Minibinder variants against a SprT-like domain-containing protein

The binder covered a mostly helical surface of a SprT-like domain-containing protein from Micrococcales, where methionine, leucine and histidine side chains formed a patch bordered by charged residues and loops. All structures and effects on binding described here came from computational prediction, not from laboratory measurement.

Target sequence: MTSLEKSDSSVTNAQIEQMALELFQAHGVINYSFGFDRAIRRAGQCDYSKKRITLSKHFVATADLDQIHQVLLHEVAHALVGRSVGHGRLWKQQASLLGYRHEKLDGGVIAESSAKYLGECTAGHKHYRMRRPSSVLSCKLCAPSFSRSHLISWRAI

Starting binder sequence: MSKREVILSSIGFGIRLLAILLKIPEEDVERLKRRLRELAKLLGDPERFKKFADEILKEMLRLARNAKGGTERHKRSIMRIIRDVRELVRQ

Folding the sequences together gives this model.
């Protein structure tokens, strides 16, 4: 079943913490601590006041190591550029320098654990949402642009 | 940090992942660490730095591919991380 597969393929929380602290050292944010939080709509967070980066426990439960690395780079970029920059040009430049791909490390993974709707395309790719989409969507895994050949069918779960 | 310093740091991180998650032999870890120290001496020579960094990263990919430790998902994710650093080198 999928739960056994997810358990077998996931990194442990201890491994994630070790990876995060090594990453903080490597990129010069050693004054930050690492932890987990219970966010359901974001994968990670940088808390400037506490000097703390956290990952959602829901995200890490299903994420691959490279997804976890990308979210950590996203948050490390925030720590490097500081408060009040948001996702502006300075943050984007720093994140790119760190190797962040600027791909949505999306609520799809987090939304799966909390999703109310499952979408499937004809190829069987799965998509997750908290609300039924109000417009017709097509599967970007099948084709990067909108395509009537790859529409997503939604059902409540 | 400059781009080349970020690349150095990223290679160090990748060596750590190979050791911790894929459990490559300690002698391979020590060899990679020695090569990383040599790469650091090339910070002032962009063309030699770029070439030598790519050589280290190719060796890291080979070690990841052939590692006996870790899962196949760990290997794929770590190889993806190493390839991302190679893309930084190419820029």
């Amino acid at each position: 079943m999928t739960s056994l597969e997810k358990s077998d393929s996931s990194v442990t929380n201890a491994q994630i913490e070790q990876m995060a602290l090594e990453l903080f050292q490597a990129h010069g944010v050693i004054n930050y601590s690492f932890g987990f939080d219970r966010a359901i709509r974001r994968a990670g967070q940088c808390d400037y006041s506490k000097k703390r980066i956290t990952l959602s426990k829901h995200f890490v439960a299903t994420a691959d190591l490279d997804q976890i690395h990308q979210v950590l780079l996203h948050e490390v970029a925030h720590a490097l550029v500081g408060r009040s920059v948001g996702h502006g040009r300075l943050w984007k430049q720093q994140a790119s320098l760190l190797g962040y791909r600027h791909e949505k490390l999306d609520g799809g993974v987090i939304a799966e654990s909390s999703a109310k709707y499952l979408g499937e395309c004809t190829a069987g790719h799965k998509h997750y949402r908290m609300r039924r989409p109000s417009s017709v969507l097509s599967c970007k895994l099948c084709a990067p642009s909108f395509s009537r050949s790859h529409l997503i069918s939604w059902r409540a779960i | 940090m400059s781009k080349r310093e970020v690349i150095l740091s990223s290679i160090g991180f990748g060596i750590r992942l190979l050791a911790i998650l894929l459990k490559i032999p300690e002698e391979d870890v020590e060899r990679l660490k020695r090569r990383l120290r040599e790469l650091a001496k090339l910070l002032g020579d962009p063309e030699r730095f770029k070439k030598f960094a790519d050589e280290i990263l190719k060796e890291m990919l080979r070690l990841a591919r052939n590692a006996k430790g870790g899962t196949e998902r760990h290997k794929r994710s770590i190889m993806r991380i190493i390839r991302d650093v190679r893309e930084l080198v190419r820029q």

The 91-residue binder faced the target mainly with helices 1 and 4. Each design was made from, and compared with, the parent sequence, meaning the best one up to that point. Residues belong to the binder unless marked as the target's.

The first design carried K3→M/R80→Y. In helix 1, K3 had rested on target L97, while R80 in helix 4 had formed salt bridges with target D66 and E103. The pair was predicted to be strongly deleterious. No reliable complex was modelled, possibly because tyrosine could not replace those bridges, though neither mutation was tested alone.

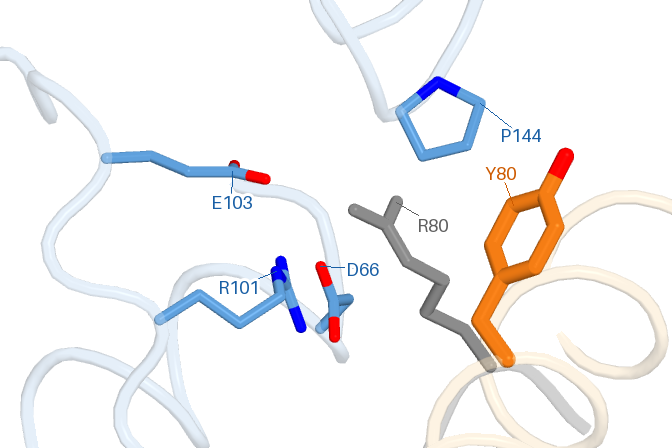
R80→Y near target D66, R101 and E103, with the old side chain gray, the new one orange and target residues blue. In every panel, a dashed line is a polar contact in that particular model; the text counts only contacts that most of the models share.

R73→E/I81→V changed two helix 4 residues: R73 had paired with target D64, and I81 had touched target H69. The prediction was deleterious. V81 still reached that histidine, but E73 put a negative charge beside target D64, suggesting repulsion, and S77 lost a hydrogen bond to target D66.

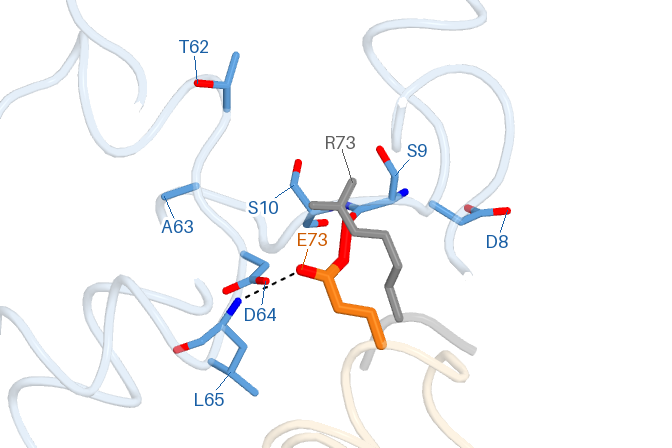
R73→E beside target S9, D64 and L65.

L17→A shortened a helix 1 leucine that had lain against target M19. It was predicted to be highly deleterious. The binder could no longer be placed with confidence, suggesting that this hydrophobic contact helped anchor it.

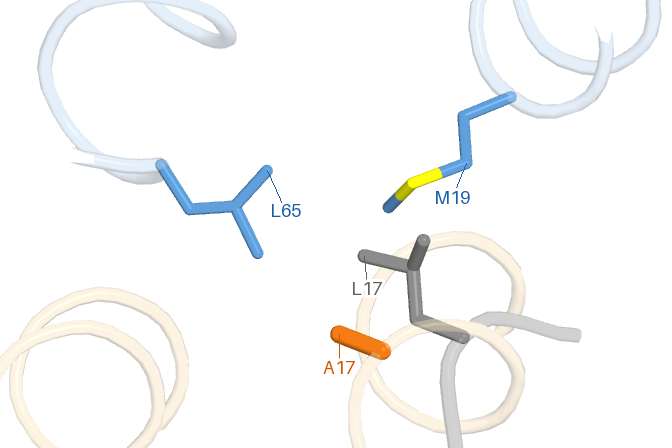
L17→A with target M19 and L65.

F13→D replaced the helix 1 ring that had sat among target M19, E22, L23 and H69. The predicted effect was severely deleterious, with no dependable binding arrangement. Aspartate probably suited neither the nonpolar patch nor the nearby acid, target E22.

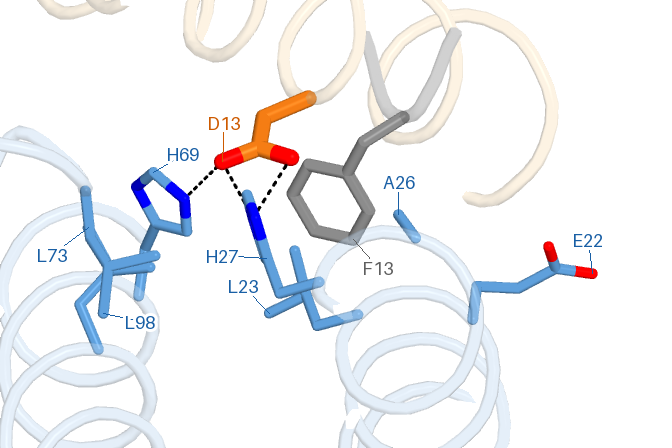
F13→D among target E22, L23, A26 and H69.

I81→N/L88→H put polar side chains at helix 4 positions that had touched target H69 and L97, respectively. Together they were predicted to be strongly deleterious. The binder's placement became uncertain, perhaps through lost hydrophobic packing at either site.

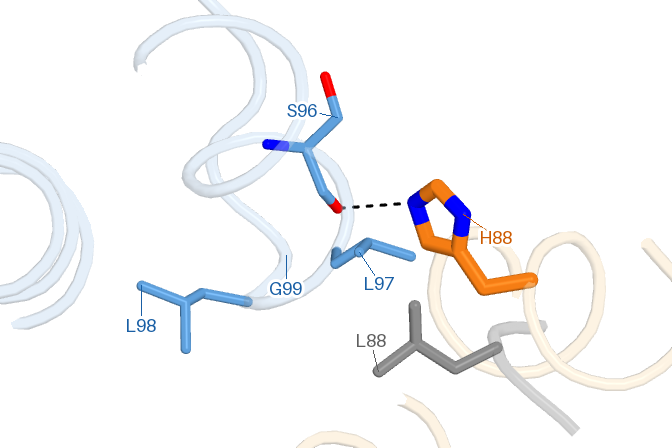
L88→H beside target S96, L97, L98 and G99.

In L17→F/D84→K, the leucine had contacted target M19, and the helix 4 aspartate had formed a salt bridge with target R101. The prediction was highly deleterious, and no convincing complex emerged. Crowding by the ring or repulsion between lysine and target R101 could each have contributed.

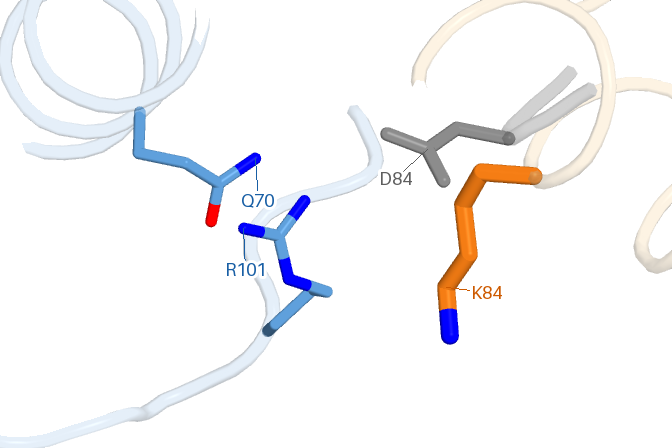
D84→K near target Q70 and R101.

L88→K replaced the leucine near the end of helix 4 that had leaned on target L97. This was predicted to be strongly beneficial, and the design became the parent sequence. K88 donated a hydrogen bond to the backbone of target S96, while S9 gained one to target H27 and S77 lost one to target D66. A target helix ended near position 88, and its exposed carbonyls probably suited a positive donor.

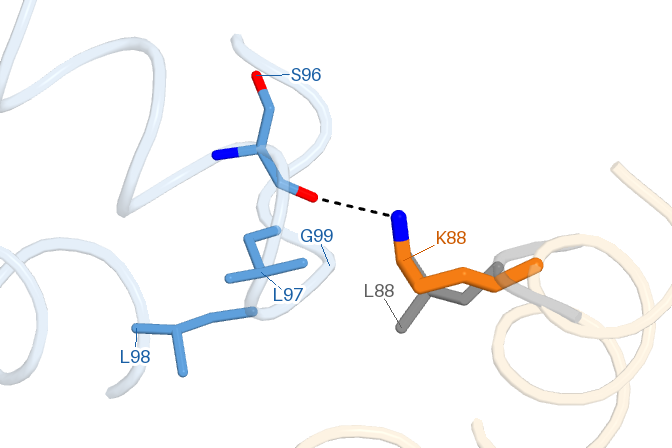
L88→K with target S96, L97, L98 and G99.

K88→R exchanged that lysine, bonded to the backbone of target S96, for another basic residue. Predicted to be beneficial, it was carried forward. R88 bonded to the backbone of target L97 and lay against target G99, so its broader head group may have fitted the helix end better.

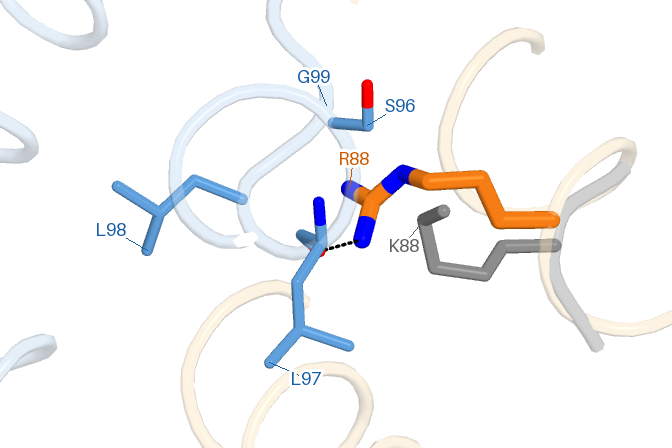
K88→R alongside target S96, L97, L98 and G99.

F13→Y/R88→L altered the ring touching target M19, E22, L23 and H69 and the arginine bonded to target L97. The combination was predicted to be strongly deleterious. Y13 kept the same neighbors, whereas L88 touched target L97 without a hydrogen bond. Undoing the gains at position 88 may explain the result, leaving tyrosine's own effect unknown.

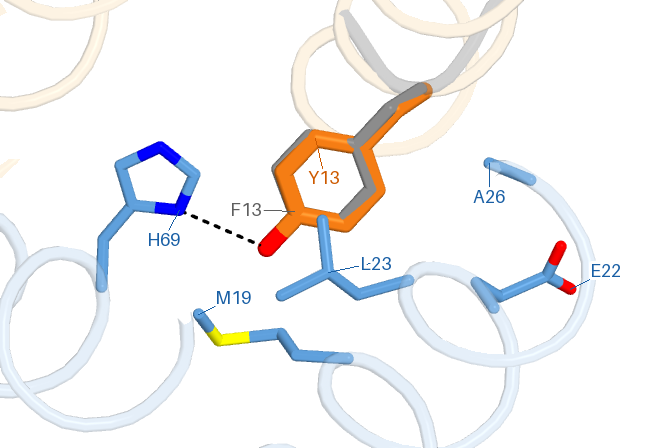
F13→Y among target M19, E22, L23 and H69.

F13→I, made alone, removed the same ring from the patch around target M19 and H69. The predicted outcome was highly deleterious. Of the ring's partners, isoleucine kept only target L23, suggesting that hydrophobicity without sufficient reach was not enough.

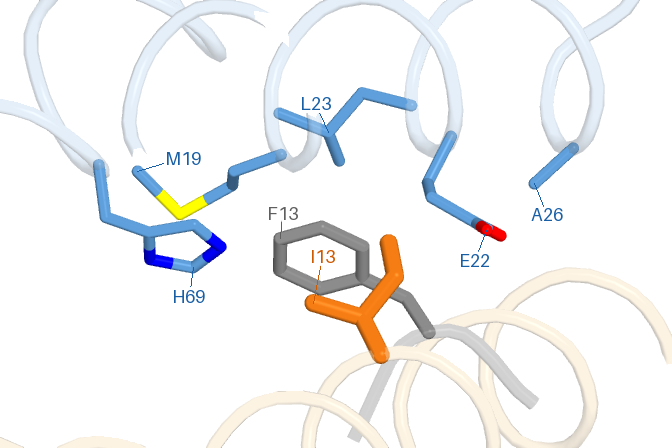
F13→I with target M19, E22, L23 and H69.

M1→I/I81→V changed the N-terminal residue, which had grazed target H27 and L97, and the isoleucine resting on target D66 and H69. This design was predicted to be severely deleterious. I1 only brushed target L97, and V81 scarcely reached target H69. Looser packing at position 81 was a plausible cause, although valine was never tested alone.

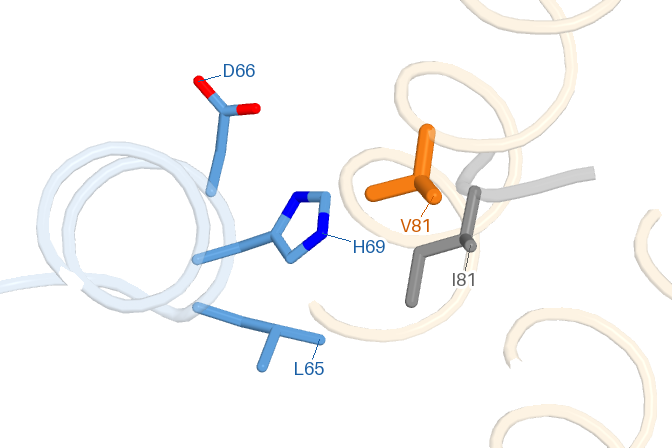
I81→V near target L65, D66 and H69.

L21→G removed a helix 1 side chain that had met target Q15 and L65. It was predicted to be strongly deleterious. Glycine made only a glancing contact with target V11, probably leaving a gap and perhaps loosening the helix.

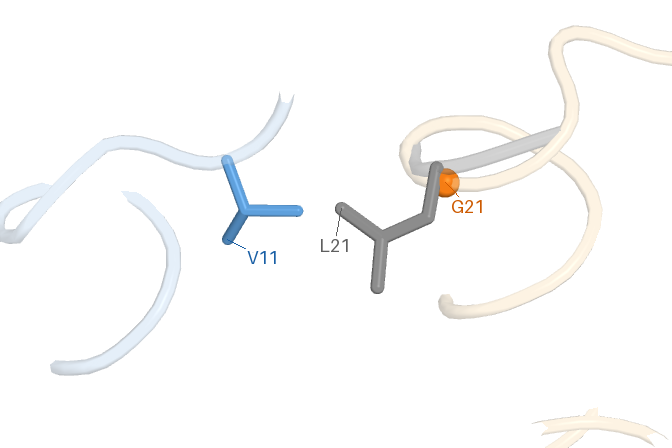
L21→G near target V11, with the old binder laid onto the new pose.

In R73→N/R88→Q, R73 had lightly touched target T62 and D64, while R88 had engaged target L97 and G99. The pair was predicted to be deleterious. N73 settled against target S9, and Q88 kept the backbone bond to target L97 but lost target G99. Arginine's charge or reach may have mattered at either position.

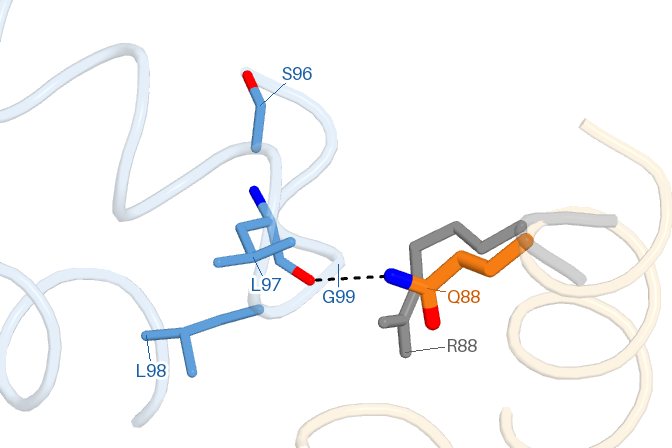
R88→Q beside target S96, L97, L98 and G99.

S77→V enlarged a helix 4 serine tucked against target L65 and D66. The prediction was highly deleterious. Valine kept both contacts, but H74 and I78 lost theirs with target L65, suggesting that its branched side chain displaced the helix.

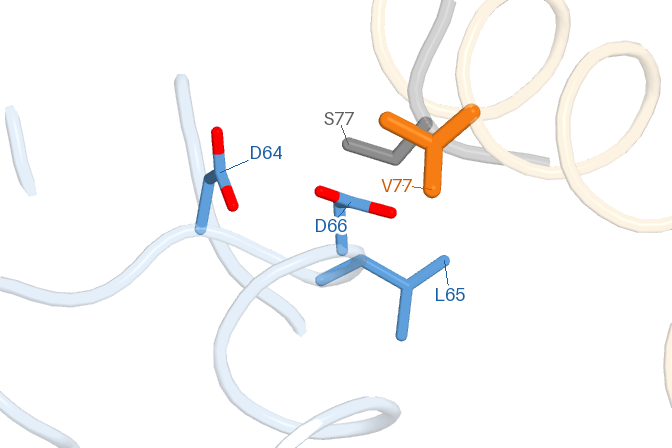
S77→V with target D64, L65 and D66.

R16→P replaced a helix 1 arginine that had formed a salt bridge with target E22. A deleterious effect was predicted. Proline still touched the glutamate, so the likely costs were the lost charge pairing and strain in the helix.

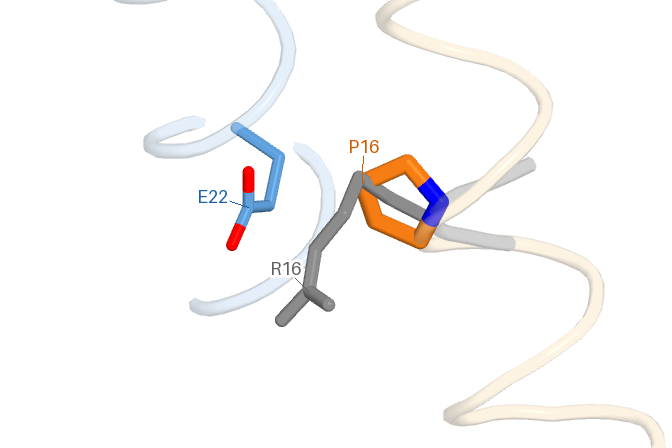
R16→P next to target E22.

S9→G/L21→F changed two helix 1 residues: S9 had bonded to the backbone of target A26, and L21 had contacted target Q15 and L65. The design was predicted to be beneficial, and both mutations were kept. G9 lost the hydrogen bond, while F21 retained leucine's partners and added target V11 and M19. Wider packing may have outweighed the loss, but the two effects were not separated.

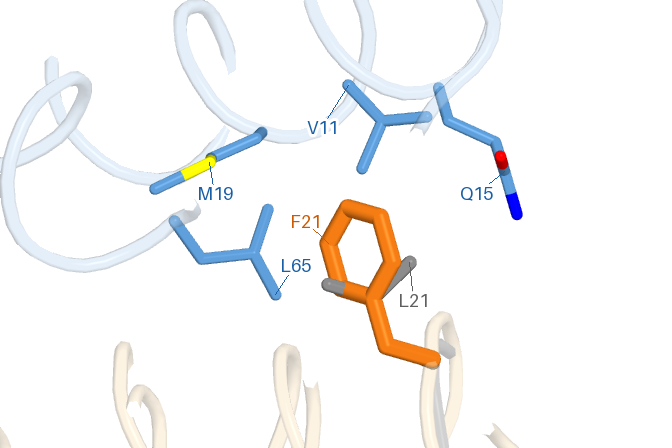
L21→F among target V11, Q15, M19 and L65.

The best design overall carried S9→G/L21→F/L88→R, a combination predicted to be strongly beneficial relative to the start.

Final binder sequence: MSKREVILGSIGFGIRLLAIFLKIPEEDVERLKRRLRELAKLLGDPERFKKFADEILKEMLRLARNAKGGTERHKRSIMRIIRDVRERVRQ

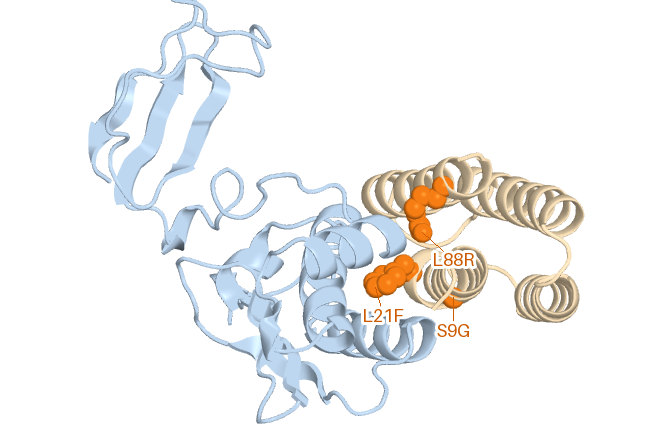
The whole final complex, with the target pale blue, the binder pale orange and side chains that differ from the start as orange spheres.

Against this target, the predictions favored large hydrophobic side chains along helix 1, with F13, L17 and F21 covering target M19, L23 and L65. On helix 4 they favored a positive hydrogen bond donor at position 88, preferably arginine, facing the backbone of target L97 and L98, and a small serine at 77. R16 opposite target E22 was also preferred. Support for I81, and for R80 and D84 opposite target D66 and R101, came only from paired mutations. The predictions argued against shrinking the hydrophobic anchors, or placing an acid at 13, proline at 16 or valine at 77.